The starting design was a 125-residue nanobody (VHH) directed at a DUF952 domain-containing protein from Vagococcus. All structures and binding outcomes described here were computed, and none was measured in an experiment.

Target sequence: MIKLLIYRMLSEKEWNENKNKQIYEPEELVRDGFIHFSFKNQLIDVANAVYQKYEKLIVLEVNAEKLTHPESLKIEDLYHYGVDYPHLYSPLNLSAIVAQFEMVHLETGFQFNLG

Starting nanobody: QVQLQESGGGLVQAGGSLRLSCAASGRSISLFDMGWFRQAPGKEREFVATIGRIRGTTYYTDSVKGRFTISRDNAKNTVYLQMNSLKPDDTAVYYCAANLAPGGTTDDEEEYDYWGQGTQVTVSS

Backbone model:
Amino acid sequence: MIKLLIYRMLSEKEWNENKNKQIYEPEELVRDGFIHFSFKNQLIDVANAVYQKYEKLIVLEVNAEKLTHPESLKIEDLYHYGVDYPHLYSPLNLSAIVAQFEMVHLETGFQFNLG
Amino acid sequence: QVQLQESGGGLVQAGGSLRLSCAASGRSISLFDMGWFRQAPGKEREFVATIGRIRGTTYYTDSVKGRFTISRDNAKNTVYLQMNSLKPDDTAVYYCAANLAPGGTTDDEEEYDYWGQGTQVTVSS
């Protein structure tokens, strides 16, 4: 079975406030009803579209099979952009994070920071 | 990439009301969480109210709760702040702001990408 990987981008500040917890429950979940995620091939475009104010983004790679509430993950096009995005309608257990990356904001846009 | 222009400020007696408007151009406000902040002379800018883009969920700072109402009209590309029961302590320049990113906390001014020039509200005793 092919493993489903979903990705959460967030500011360094937000990650530092949450990285030592067991559960990630951002204001967004209460405010909007779900946590926004992306597929890997959507990361650059989304970062450039909505995250331009940050010089660096933390990118959390999440294995959907390790979610406490896998039934709360919906792949949907709520904004009618013609492209589906993964939305998590529950808090995220941090134990589902399998890797962490960074993206850096260069003059030409965001790029992965491979070290 | 979005321009914000506040209007509706002015001088009002304590107990009175004002309605601020924030007209947006360039992009639809449907893409943003929208907020109002204010700055009194000699003070740091502080959060007043925010309204979410998905459900219209509102948050208010405690000192204005029950007196102020934020609203949005996506068709007119405009955000409003209805201010009732005004007090001299409400005297400030009021700023409209727009936030693109879904994360973070909406009461943090650092989460807002675009800002208007501000409108002065003066409440006399």

Residues are numbered sequentially along each chain, without an antibody numbering scheme. Binder D33 in CDR1 formed a salt bridge with target R31, while CDR2 lay against target E27, R31, D32 and Y79. CDR3 set L100, A101 and P102 against target V50, Y51 and H36, and made polar contacts with target K13, E14, E27, R31, K53 and Y54. Each candidate was made from the best design so far, called the parent sequence.

## Candidate 1: A101L and E111D

Binder A101 rested against target Y51, and E111 hydrogen-bonded to target Y54 and, through its backbone, to K53. The calculation strongly disfavored the pair of edits and gave no reliable pose. Leucine may have crowded Y51, or the shorter aspartate may have failed to reach Y54.

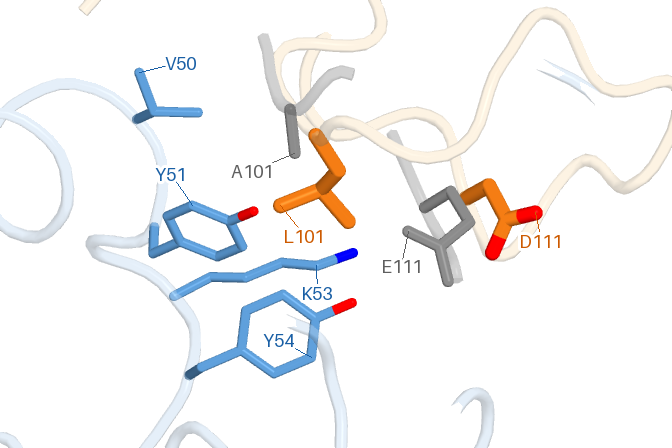
A101L and E111D, with old side chains in gray, new ones in orange, and target V50, Y51, K53 and Y54 in blue. Each close-up shows one of several predicted models, with close polar atoms joined by dashes; the text follows the consensus of the predictions, so the two can differ.

## Candidate 2: E111L and Y112S

These edits replaced the binder's partner for target Y54 and a tyrosine that grazed target K53. The candidate was heavily disfavored and could not be placed with confidence. Leucine's side chain cannot hydrogen-bond, and serine may have removed support from the base of CDR3.

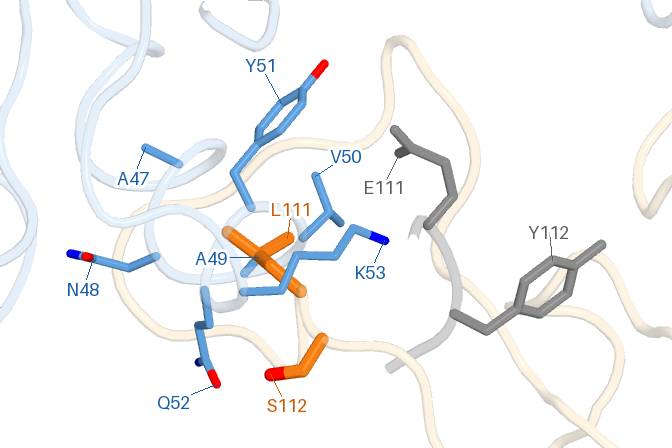
E111L and Y112S, overlaid on the parent pose near target V50, Y51, Q52 and K53.

## Candidate 3: G52W and G104Y

Binder G52 lay just within reach of target R31, and the backbone of G104 bonded to target E14. Replacing both with aromatic residues was strongly disfavored. No dependable pose emerged, perhaps because the rings lacked room or the loops needed glycine's flexibility.

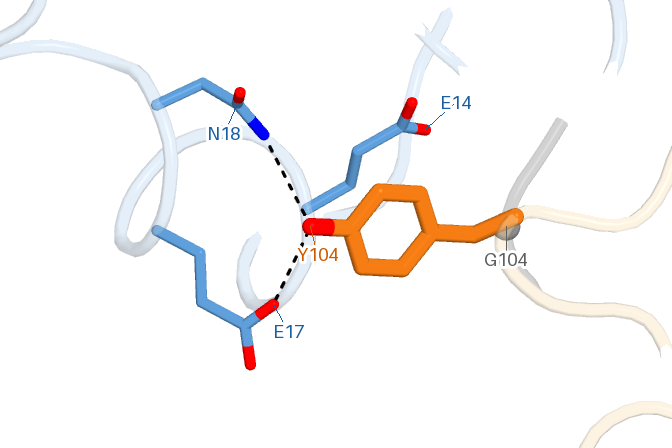
G104Y beside target E14, E17 and N18.

## Candidate 4: R55I and P102V

Binder R55 leaned on target D32, while P102 sat against target H36 and Y51 with its backbone bonded to R31. The calculation favored the parent sequence by a wide margin and left the new pose uncertain. Losing proline's rigidity, or a positive charge beside acidic D32, could account for this.

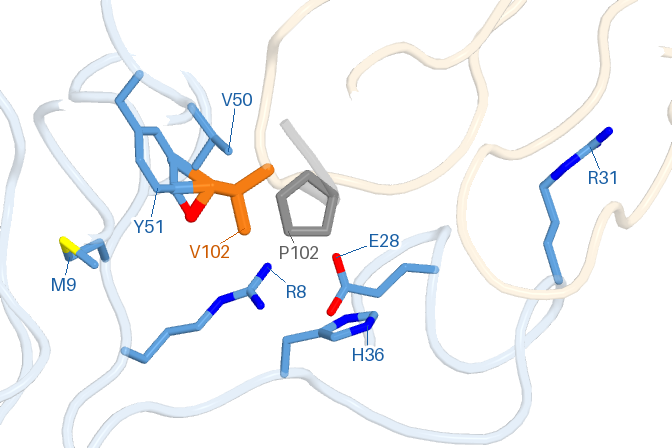
P102V among target R31, H36, V50 and Y51.

## Candidate 5: E111R and Y112P

Binder E111 bonded to target K53 and Y54, and Y112 only brushed K53. This pair was sharply disfavored, with no trustworthy pose. Arginine may have been repelled by K53, and proline may have distorted the adjoining backbone.

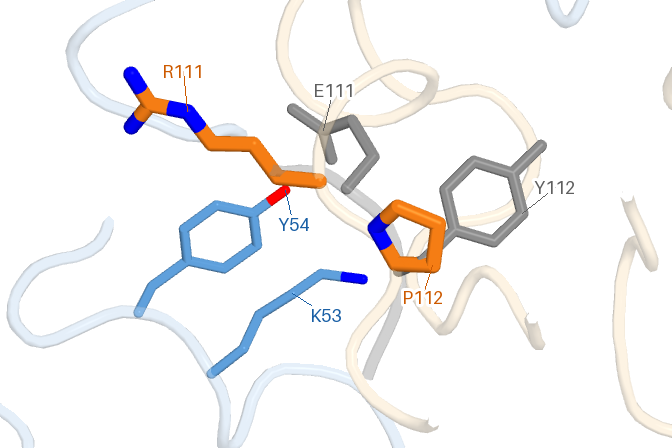
E111R and Y112P, superimposed on the parent pose beside target K53 and Y54.

## Candidate 6: E111D and D113N

One edit shortened the binder glutamate that reached target Y54, and the other neutralized the aspartate salt-bridged to target K53. Together they were strongly disfavored. The pose was unresolved, but a weaker hold on these neighboring target residues is a plausible cause.

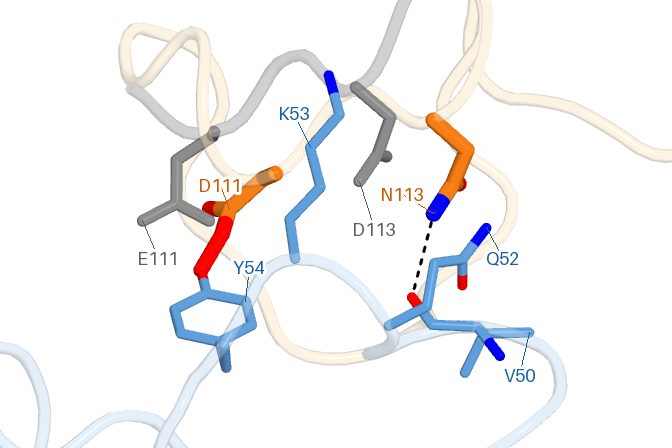
E111D and D113N with target V50, Q52, K53 and Y54.

## Candidate 7: D33E and D113N

Binder D33 and D113 formed salt bridges with target R31 and K53, respectively. The calculation heavily disfavored the candidate and settled on no clear placement. Glutamate kept its charge but may have been too long, while asparagine could not form a salt bridge.

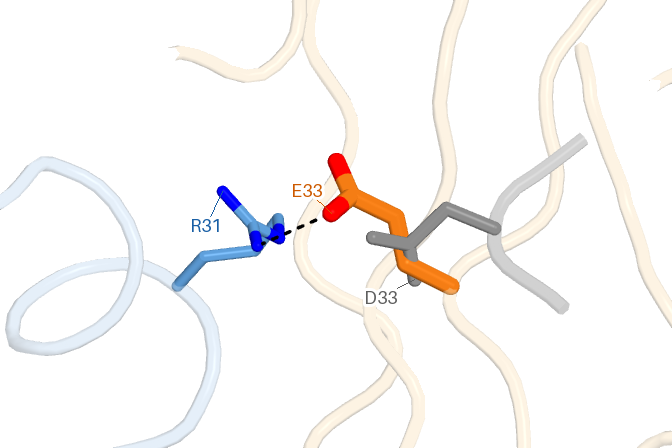
D33E next to target R31.

## Candidate 8: L31W and E111M

Binder L31 made glancing contact with target Y81, and E111 bonded to target K53 and Y54. The candidate was disfavored, though it retained a pose.

W31 packed against target Y81. M111 kept the backbone bond to target K53, and binder E110 and Y112 added their own. However, the bond to target Y54 disappeared, as did binder N99's bond to K53 and P102's packing against target Y51. These losses probably outweighed the gains.

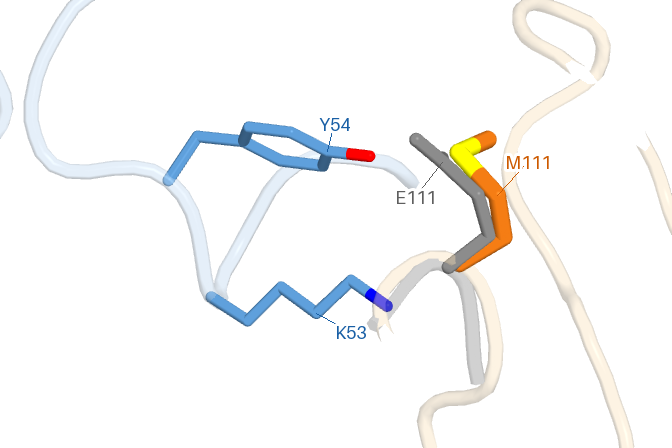
E111M beside target K53 and Y54.

## Candidate 9: A101W and E111Q

The edits enlarged the binder alanine touching target Y51 and neutralized the glutamate bonded to target Y54. The result was strongly disfavored and lacked a reliable pose. Glutamine can still hydrogen-bond, so the lost charge or tryptophan's bulk may have been responsible.

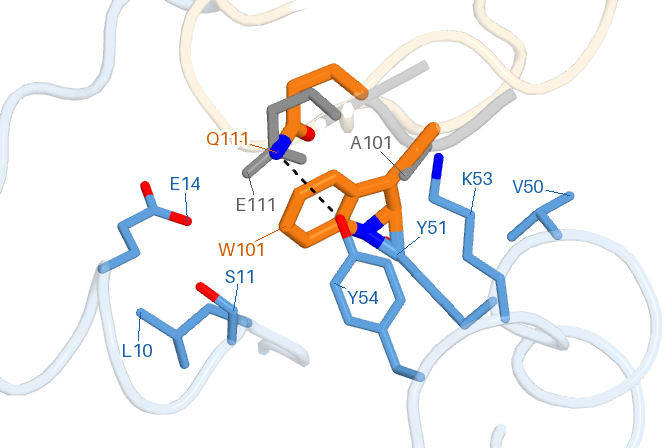
A101W and E111Q near target L10, E14, Y51, K53 and Y54.

## Candidate 10: T105I and D113N

Binder T105 skimmed target E27, while D113 paired with target K53. The parent sequence was favored by far, and the candidate's contacts could not be established. Removing the salt bridge may have been costly, although a hydrophobic isoleucine beside E27 could also have contributed.

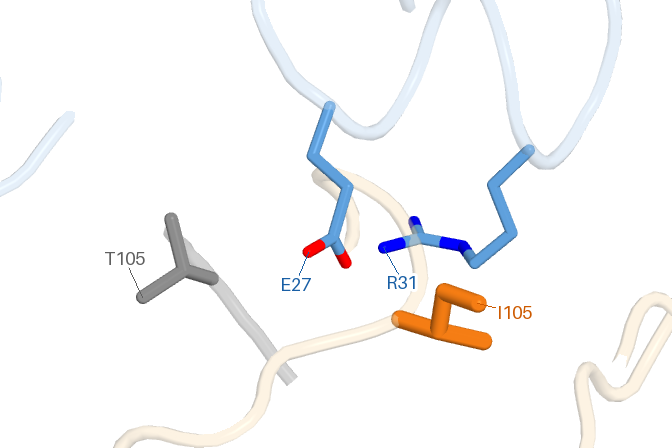
T105I, laid onto the parent pose near target E27 and R31.

## Candidate 11: D33P and Y59H

Binder D33 was salt-bridged to target R31, and Y59 lay across target E27 and R31. The calculation strongly disfavored these edits and found no convincing pose. Proline removed the charge and histidine offered a smaller ring, so both may have loosened the fit around R31.

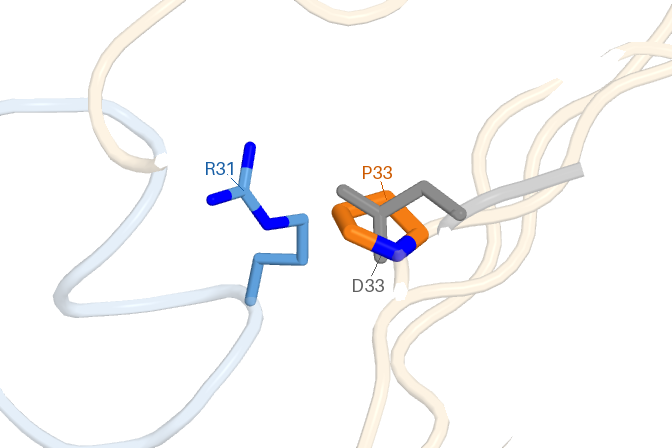
D33P beside target R31.

## Candidate 12: T105S and E109Q

Binder T105 scarcely touched target E27, and E109 had no lasting target contact. The calculation favored this candidate, and both edits were carried forward in the new parent sequence. S105 still only grazed E27 and Q109 made no steady contact, so the contacts did not explain the gain.

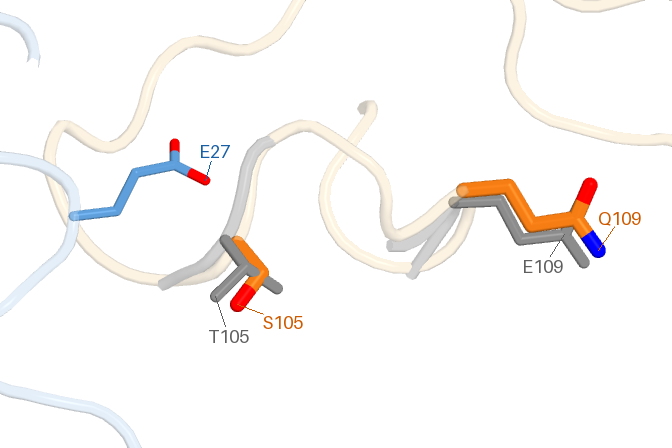
T105S and E109Q, shown with target E27.

## Candidate 13: I54R and T57S

Binder I54 packed against target D32 and Y79, while T57 touched target R31 and hydrogen-bonded to its backbone. Relative to the new parent sequence, the pair was disfavored.

R54 kept contact with target D32 but exchanged Y79 for F34 and L78. S57 still touched target R31 but lost the hydrogen bond, and binder Y59 no longer packed there. A looser hold on R31 seems the likeliest cost.

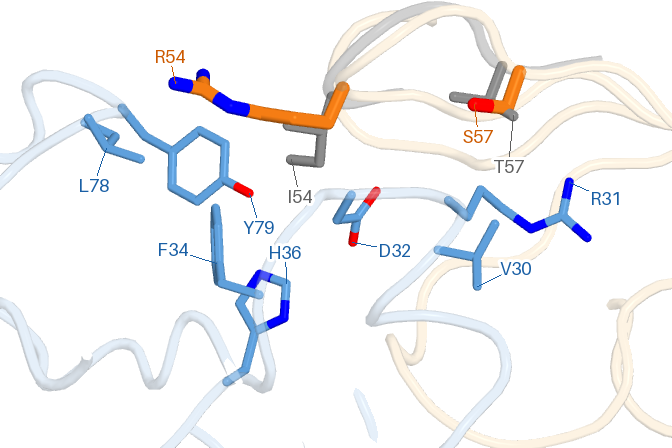
I54R and T57S among target R31, D32, F34, L78 and Y79.

## Candidate 14: I54R and T106K

Binder I54 touched target D32 and Y79. T106 packed against target E27 and R31, bonding to E27 through both backbone and side chain. This combination was strongly disfavored.

R54 rested on target F34 and Y79. K106 kept the backbone bond and formed a salt bridge with target E27, and binder G104 regained the bond to target E14 seen in the starting design. Threonine's packing and hydroxyl bond were gone, suggesting that a long lysine fitted poorly despite its complementary charge.

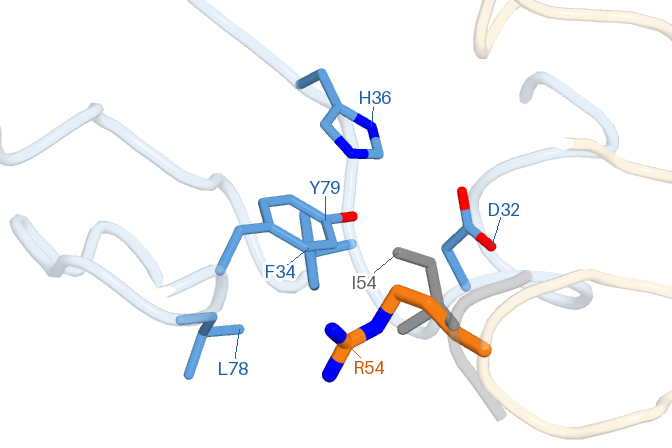
I54R near target D32, F34 and Y79.

## Candidate 15: I54R and D108E

Binder I54 lay against target D32 and Y79, and D108 was salt-bridged to target K13. The calculation had no clear preference, so the parent sequence stayed.

R54 packed against target D32 and F34 and bonded to the D32 backbone. Binder R55 gained contact with target G33, and G104 bonded to target E14. E108 kept the salt bridge but approached the like charge of target E17, which may have offset the gains.

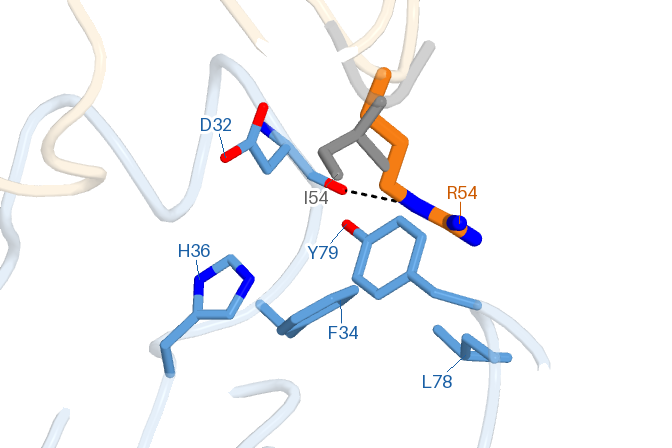
I54R with target D32, F34, H36, L78 and Y79.

## Candidate 16: Y59W and T106S

Binder Y59 and T106 both packed against target E27 and R31, and T106 also hydrogen-bonded to E27. This candidate was favored and became the parent sequence.

W59 lay against target E27 and V30. S106 gave up threonine's packing but kept its backbone and side-chain bonds to E27, and binder G104 recovered its bond to target E14. The larger ring may have suited hydrophobic V30 while serine preserved the useful hydroxyl, though neither edit was tested alone.

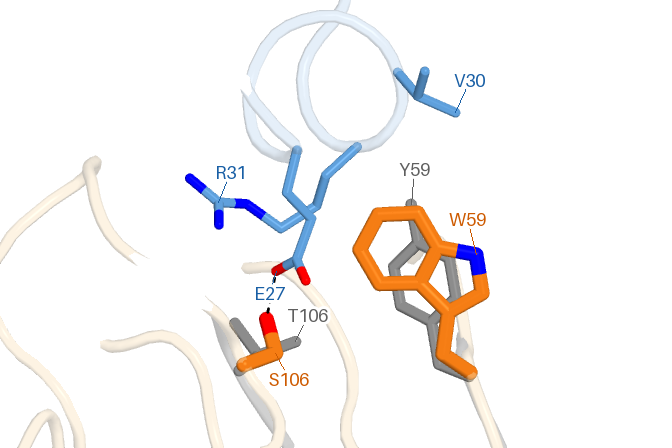
Y59W and T106S beside target E27, V30 and R31.

## Candidate 17: P102R and G103N

Binder P102 sat against target H36 and Y51 with a backbone bond to R31, and G103 lightly touched target R8, E14 and E28. The calculation heavily disfavored replacing them.

R102 retained only the H36 contact, and binder N99 lost its bond to target K53. N103 packed against target L10 and Y51 and bonded to target E28 and the M9 backbone. These new contacts apparently could not replace the fit provided by proline and glycine.

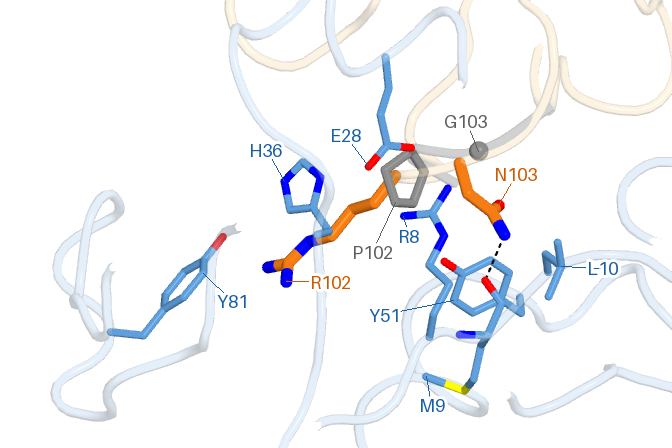
P102R and G103N among target M9, L10, E28, H36 and Y51.

## The resulting design

Candidate 16 was the best design overall, carrying Y59W, T105S, T106S and E109Q. It was favored over the starting design, and its interface was predicted with confidence.

Final sequence: QVQLQESGGGLVQAGGSLRLSCAASGRSISLFDMGWFRQAPGKEREFVATIGRIRGTTWYTDSVKGRFTISRDNAKNTVYLQMNSLKPDDTAVYYCAANLAPGGSSDDQEEYDYWGQGTQVTVSS

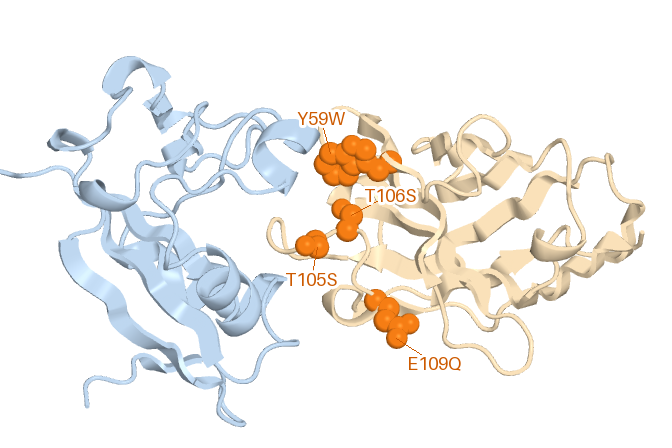
The final complex, with the target in pale blue, the binder in pale orange, and side chains that differ from the start as orange spheres.

Because every edit came paired with another, preferences at single positions remain inferences. The predictions favored acidic binder residues opposite the target's positive charges: D33 at R31, D113 at K53 and an acid at position 108 facing K13, along with E111 reaching target Y54. Along the target's E27 to D32 stretch, they favored binder T57's hydrogen bond, a large aromatic ring at 59 and a small hydroxyl side chain at 106. Binder position 54 accepted arginine in one pairing, without a net gain.

Against target H36, V50 and Y51, the predictions favored keeping the compact binder segment from L100 to G104. The edits they pointed away from were bulk at 101 to 104, loss of P102, lysine at 106, and replacement of D33, E111 or D113, even where an edit preserved the charge.